Target, a PqqD family protein from Leifsonia shinshuensis (possibly one domain of it): MVHRHARAVVSVETAAGRWAVADVTDFRQFVLTGTSGALWRSFDGHAPDGELVDRLLAAYPGHPASARAECRALIDELVTLRLLEPTHRPEQEQADDAGNGAAR

Starting binder, a 116-residue nanobody: EVQLVESGGGLVQAGGSLRLFCAASGFTVSNYLMAWLRQAPGKRREWVALIDDDGAIAYADSVKDRFTISRDNAKNTVSLQMNSLKPEDTAIYFCARFSIRSRGLWGQGTQVTVSS

Predicted complex (target, then binder):
Amino acid sequence: MVHRHARAVVSVETAAGRWAVADVTDFRQFVLTGTSGALWRSFDGHAPDGELVDRLLAAYPGHPASARAECRALIDELVTLRLLEPTHRPEQEQADDAGNGAAR
Amino acid sequence: EVQLVESGGGLVQAGGSLRLFCAASGFTVSNYLMAWLRQAPGKRREWVALIDDDGAIAYADSVKDRFTISRDNAKNTVSLQMNSLKPEDTAIYFCARFSIRSRGLWGQGTQVTVSS
């Protein structure tokens, strides 16, 4: 999956790895630090999430075995908060057999 | 109870300068992320500059090096100094408060018109 910062969101890095993030349509504000801040910086709308997580974990060779799952959960939370959105990919909208059973 | 009031807009020639003011009442500006946004006719509202509660500042690329956001805690105001103005800067300018714990807020806006 590939994500980008949501179009309605602006952000500024206030210190290394610390981000002030705001939605200009509903005025929600968030502060992202630590792993969330590092991941936030890496989303560019091009690299797959798994690749970004691999790069992050490579910088912390002592990380626990659960760290990949924790990073995926952080990404899911950012999507749930509407701070990340998937990139536009026309092929991802087709009704494949693998995905059609989850339709509303 | 809480309010933001923008002022300082007007008509200015291209290349000129203008200073906008945002007066806040009912809350302390230094406790919030404060921003300037703008909306040109027929276009979506876009961000211009922000200053957070730690004093960190960011600008949209289109105004970087020409505009300066500042905060006066004694007067409880946020200002936007706009230099080297271009016709593309013509818009209604809004001051906005962002918050984790309360509703976002913006004022009625102040018109800036840059003639060539």

The site is a largely hydrophobic set of target strands carrying Val10, Val12, Thr14, Arg18, Ala20 to Ala22 and Phe27 to Gln29, plus a loop from Val24 to Asp26. The binder's CDR2 starts against target Val12, Thr14 and Arg18, while CDR3 and nearby framework residues cover target Val24, Phe27 and Gln29. Numbering runs sequentially along each chain and follows no antibody scheme.

All structures and binding changes here are computed, and none has been checked by experiment. Each mutant is built on the incumbent, the best design so far, and compared with it.

The first mutant is I57M+G104W. Binder Ile57 in CDR2 grazes target Val12, and Gly104 in CDR3 grazes target Phe27. The predicted binding call is a large loss, with no reliable pose. Tryptophan may be too bulky for the glycine's spot, but the two substitutions can't be separated.

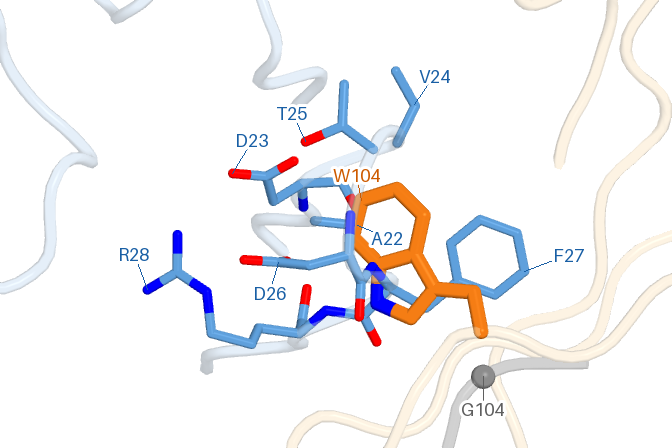
G104W laid onto the earlier pose near target Asp26 and Phe27, with the old side chain gray, the new one orange and target residues blue. In every panel, a dashed line is a polar contact in that particular model; the text counts only contacts that most of the models share.

I57Y+F98V changes the same Ile57 along with CDR3's Phe98, which lies against target Ala22, Val24, Phe27 and Gln29. This leaves the modelled hold far looser, and the binder has no dependable placement. Valine probably can't span what the ring covered, though Tyr57 may contribute.

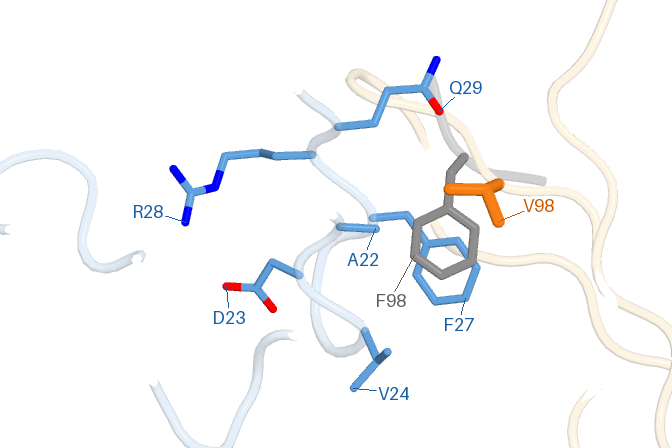
F98V with target Ala22, Val24, Phe27 and Gln29.

S99A removes a CDR3 hydroxyl from a residue that only brushes target Phe27, Arg28 and Gln29. When it is introduced, predicted binding holds about steady. Ala99 makes backbone hydrogen bonds with target Phe27 and Gln29, and binder Arg45 and Arg101 pick up contacts, without net benefit. The hydroxyl seems dispensable, but the starting design stays the incumbent.

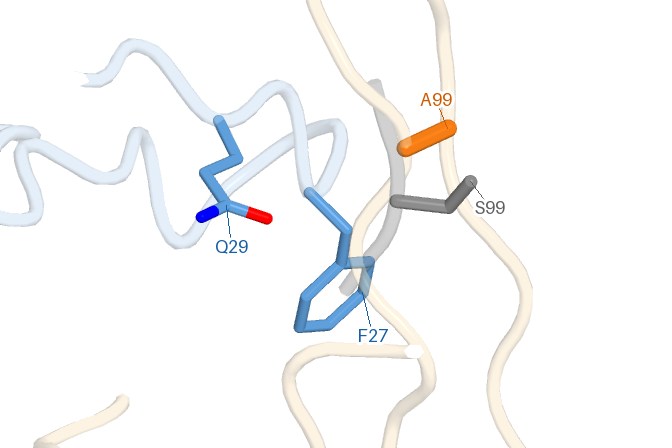
S99A with target Phe27 and Gln29.

In D54P+R97A, binder Asp54 has a salt bridge to target Arg18, and Arg97 sits at the edge of target Phe27. The computed call is a loss, without a trustworthy pose. Proline can't make that bridge and restricts the backbone, but removing Arg97 could matter too.

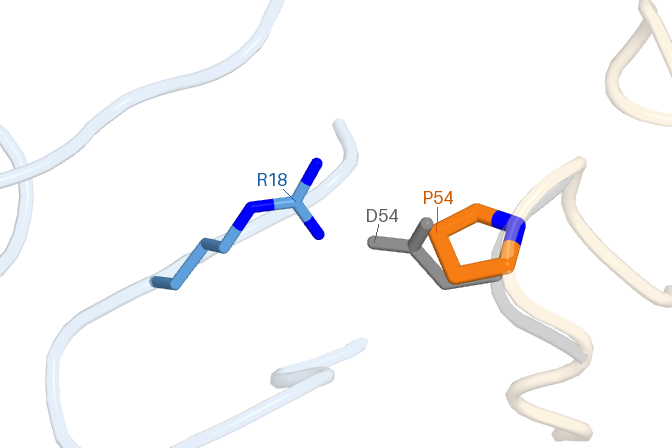
D54P laid onto the earlier pose beside target Arg18.

D52F+D54Y replaces two CDR2 acids: Asp52, resting on target Thr14, and the bridging Asp54. The predicted hold is tighter, and this becomes the incumbent. Phe52 covers target Val12 and Ala20, Tyr54 takes over Thr14, and binder Arg101 gains a backbone hydrogen bond to target Gln29. Burying hydrophobic surface plausibly outweighs losing the bridge and the packing of binder Leu50, Ala56 and Ala58, though the credit belongs to the pair.

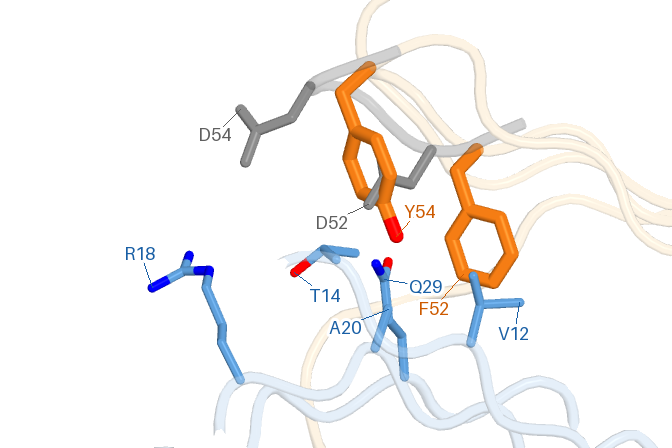
D52F+D54Y with target Val12, Thr14, Arg18 and Ala20.

F98E+S102D puts two acids into CDR3. Phe98 now contacts target Ala22, Val24, Phe27 and Arg28, and Ser102 skims the last two. Predicted binding declines sharply, and no convincing pose emerges. A carboxylate may be costly to bury on that patch, especially near target Asp26, but either acid could be responsible.

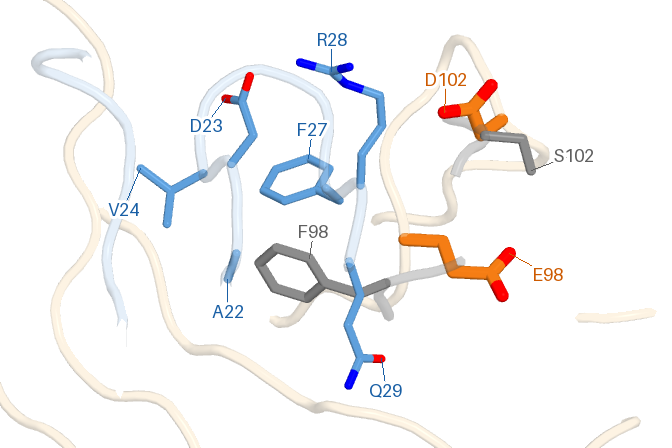
F98E+S102D laid onto the earlier pose, with target Val24, Phe27 and Arg28.

Next is L33T+R101S. Leu33 in CDR1 leans on target Gln29, while binder Arg101 adds packing on target Phe30 and a salt bridge with target Glu77 to its backbone bond. The modelled call is a large loss, with the pose unresolved. Two shorter side chains probably give up too much packing and charge pairing.

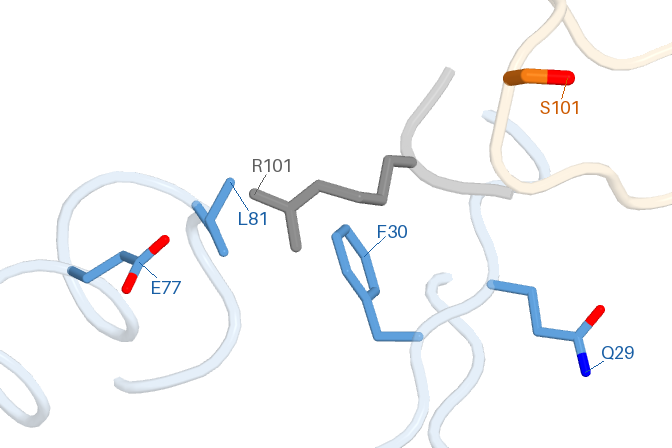
R101S laid onto the earlier pose, with target Gln29, Phe30 and Glu77.

S102D+G104Y combines the lightly touching Ser102 with Gly104, whose backbone now hydrogen-bonds to target Asp26 and Phe27. The computed hold is much looser, and the binder can't be placed reliably. A ring may disrupt that close backbone approach, although Asp102 is also a suspect.

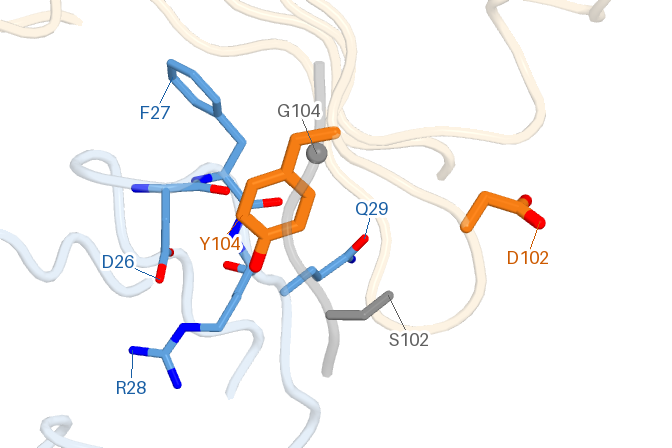
S102D+G104Y laid onto the earlier pose, with target Asp26, Phe27 and Arg28.

R97I+F98W changes Arg97, marginally in contact with target Phe27, and the well-packed Phe98. With both introduced, predicted binding falls steeply and no firm pose is found. The larger ring may not fit, or Arg97 may help support the loop.

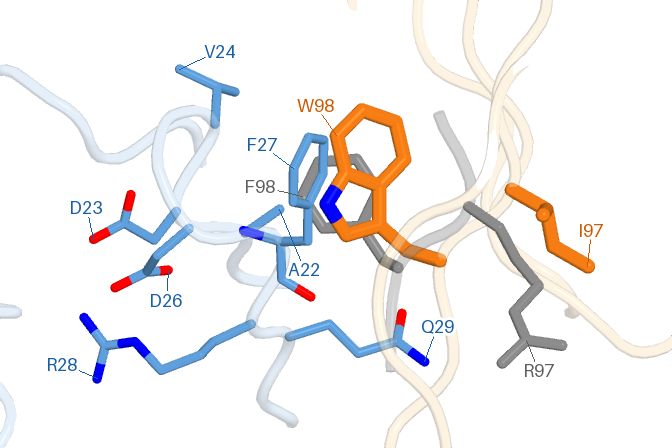
R97I+F98W with target Val24, Phe27 and Arg28.

In Y54G+R103I, binder Tyr54 lies on target Thr14 and Arg103 on target Asp26. The predicted call is a loss. Neither new residue keeps a stable contact, and binder residues 99 and 101 lose their backbone bonds to target Gln29. Phe52 slides from target Val12 to Val21 and Ala22, which apparently doesn't compensate.

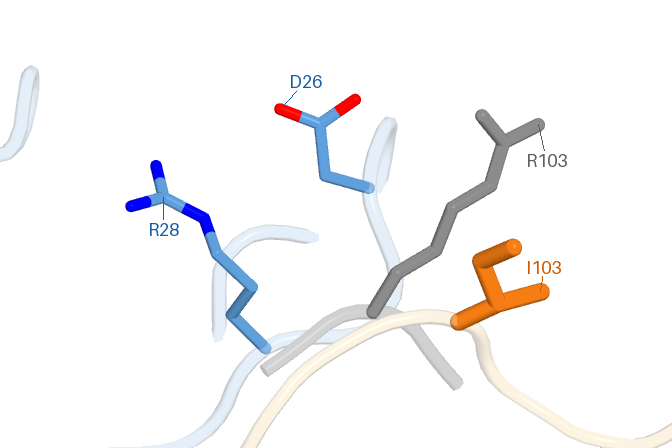
R103I with target Asp26 and Arg28.

D53S alone changes a CDR2 aspartate that hardly reaches target Gln29. It leaves the modelled hold far looser, with no credible pose. So faint a contact doesn't explain the result; the aspartate may help shape CDR2 in this particular design.

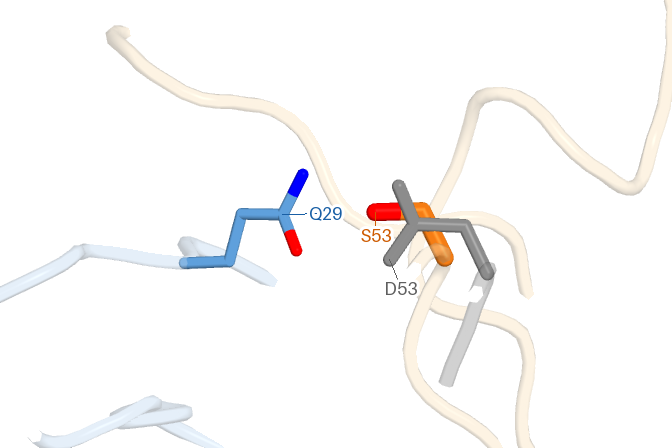
D53S beside target Gln29.

G104S adds a small side chain where the binder's backbone bonds to target Asp26 and Phe27. Predicted binding declines, and the pose is uncertain. This isolates position 104 and fits the tryptophan and tyrosine mutants: glycine's compactness or backbone freedom is probably needed.

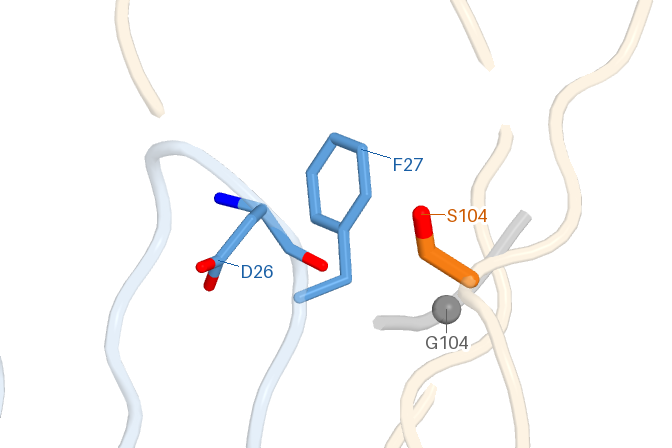
G104S laid onto the earlier pose, with target Asp26 and Phe27.

A58Y enlarges a CDR2 residue that just reaches target Val12. The computed call is essentially no change. Tyr58 does settle against Val12, so there seems to be room but little reward, and the substitution isn't kept.

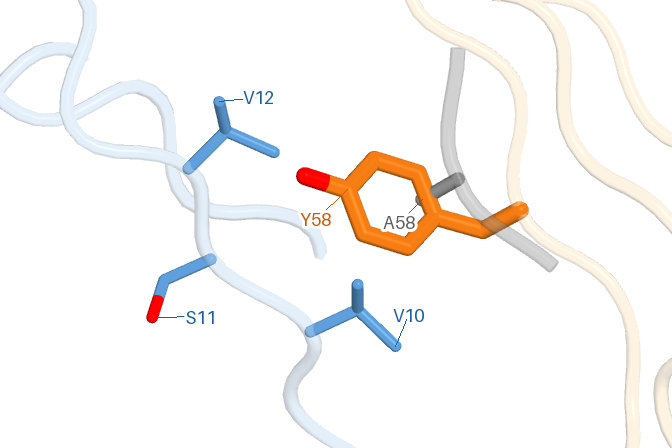
A58Y with target Val10, Ser11 and Val12.

L50V+F98W shortens binder Leu50, which rests on target Val10, and enlarges Phe98 over the target's Ala22, Val24, Phe27 and Arg28. The predicted hold is much looser, without a settled pose. Tryptophan is common to two large losses, which suggests a poor fit, though it is never tested alone.

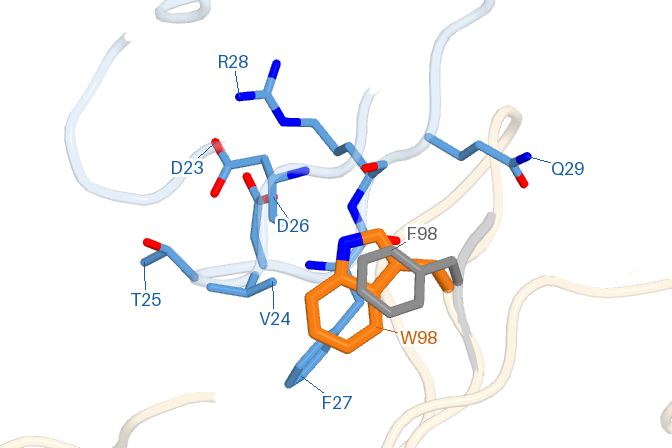
F98W laid onto the earlier pose, with target Val24, Phe27 and Arg28.

S102E changes only the CDR3 serine skimming target Phe27 and Arg28. When it is introduced, predicted binding improves, making this the incumbent. Glu102 only brushes target Asp26, Phe27 and Arg28, with no salt bridge. Binder Arg44 loses a repulsive approach to target Arg7, and Ile100 loses its packing on target Gln29. Better overall electrostatics is possible, but the contacts don't settle it. The Asp102 mutants may have suffered from their partner substitutions or from the shorter side chain.

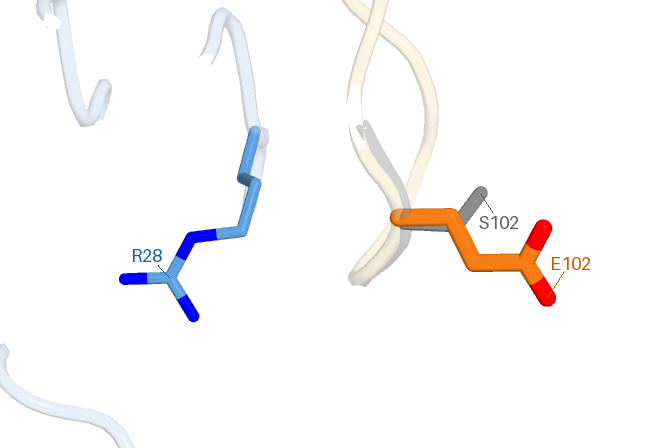
S102E beside target Arg28.

S99D puts an acid on the binder residue whose backbone bonds to target Phe27 and Gln29. The modelled call is a loss. Both bonds survive, so the contacts offer no explanation. Since alanine was tolerated earlier, the cost may come from partly burying a charge.

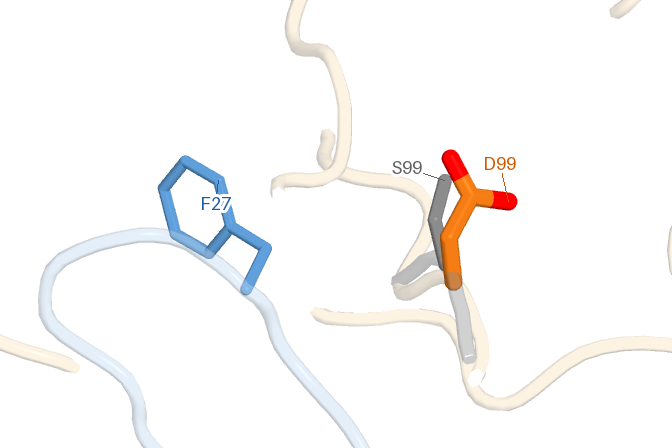
S99D beside target Phe27.

F98K replaces the binder ring lying across target Ala22, Val24, Phe27 and Arg28. It leaves the predicted hold tighter and is carried forward. The pose shifts: Lys98 packs against target Phe27 alone, joined there by binder Leu33 and Ala35. Binder Arg45 lets go of target Thr25 and Phe27, and Phe52 trades target Val12 for Val21. Lysine's long, flexible chain may let Phe27 nestle in while keeping the charged tip exposed. Valine, glutamate and tryptophan might not allow this, though each was tested with another substitution in earlier designs.

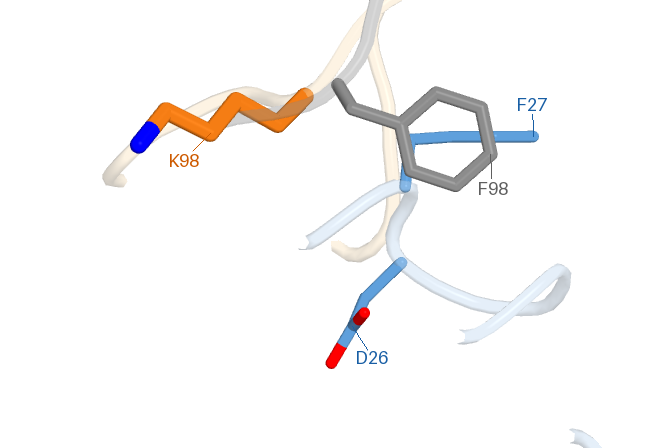
F98K with target Asp26 and Phe27, the old binder laid onto the new pose.

D53S+Y54E returns to CDR2, where Asp53 now packs and hydrogen-bonds with target Gln29, and Tyr54 covers target Ala20 and Val31. Predicted binding improves, and the pair joins the incumbent. Ser53 keeps the hydrogen bonds, and Glu54 restores a salt bridge to target Arg18, plausibly the source of the gain. D53S was very costly alone earlier, so its effect seems to depend on the pose or on the neighboring acid.

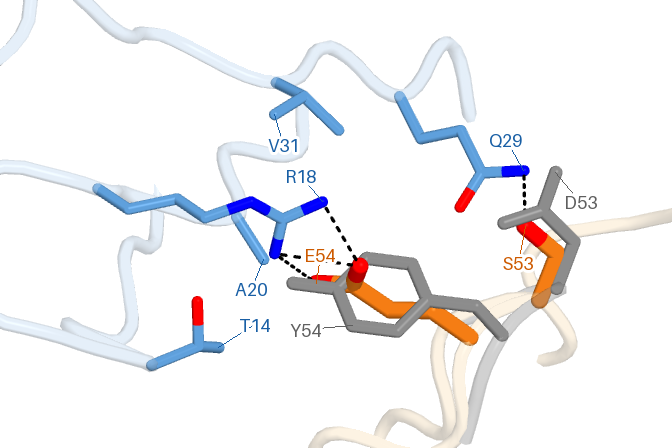
D53S+Y54E with target Arg18, Ala20, Gln29 and Val31.

F52Y adds a hydroxyl to the binder ring sitting on target Ala20, Val21, Ala22 and Gln29. The computed call is a loss. Tyr52 hydrogen-bonds to the backbone of target Val10 and reaches Val12, but gives up Gln29. The new bond may not repay the cost of burying a hydroxyl and moving the ring.

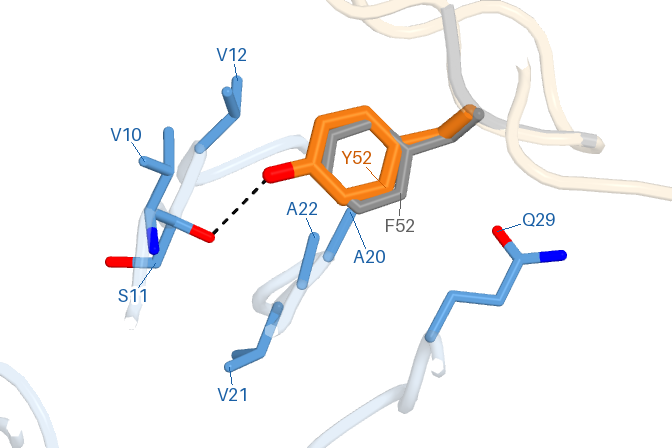
F52Y with target Val10, Val12, Ala20 to Ala22 and Gln29.

The best design overall carries D52F+D53S+D54E+F98K+S102E. It is predicted to bind far better than the start, with a confidently modelled interface.

Its sequence is: EVQLVESGGGLVQAGGSLRLFCAASGFTVSNYLMAWLRQAPGKRREWVALIFSEGAIAYADSVKDRFTISRDNAKNTVSLQMNSLKPEDTAIYFCARKSIRERGLWGQGTQVTVSS

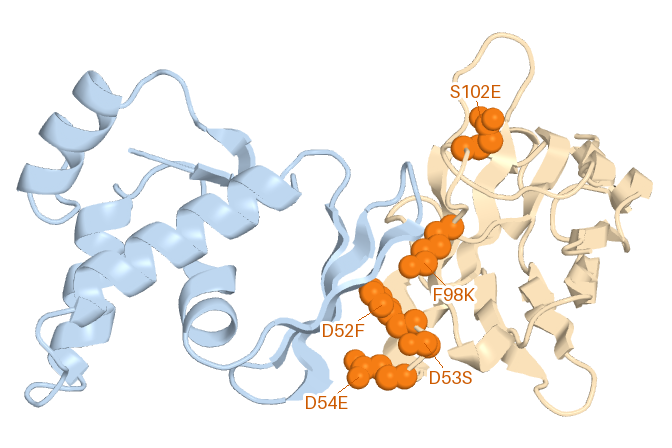
The final complex, with the target pale blue, the binder pale orange and the side chains that differ from the start as orange spheres.

For this target, the predictions favor a mostly hydrophobic cradle around its Phe27, made by binder Leu33, Ala35, Leu37, Ala96, Trp106 and the flexible chain of Lys98. Binder Trp47 and Leu50 cover target Val10 and Val24, and phenylalanine suits position 52, over target Ala20 to Ala22, better than tyrosine.

Around that core they favor specific polar partners: a hydrogen-bonding residue at binder position 53 for target Gln29, glutamate at 54 for target Arg18, and Arg103, which ends up bonded to target Thr25. Glutamate at 102 helps for reasons that remain unclear.

They argue against replacing binder Gly104 or putting aspartate at 99 and, less firmly because those mutants were paired, against valine, glutamate or tryptophan at 98 and shortening Leu33 and Arg101 together. Extra contacts alone don't ensure a predicted gain, and a substitution that costs binding in one modelled pose can be worth retesting in another.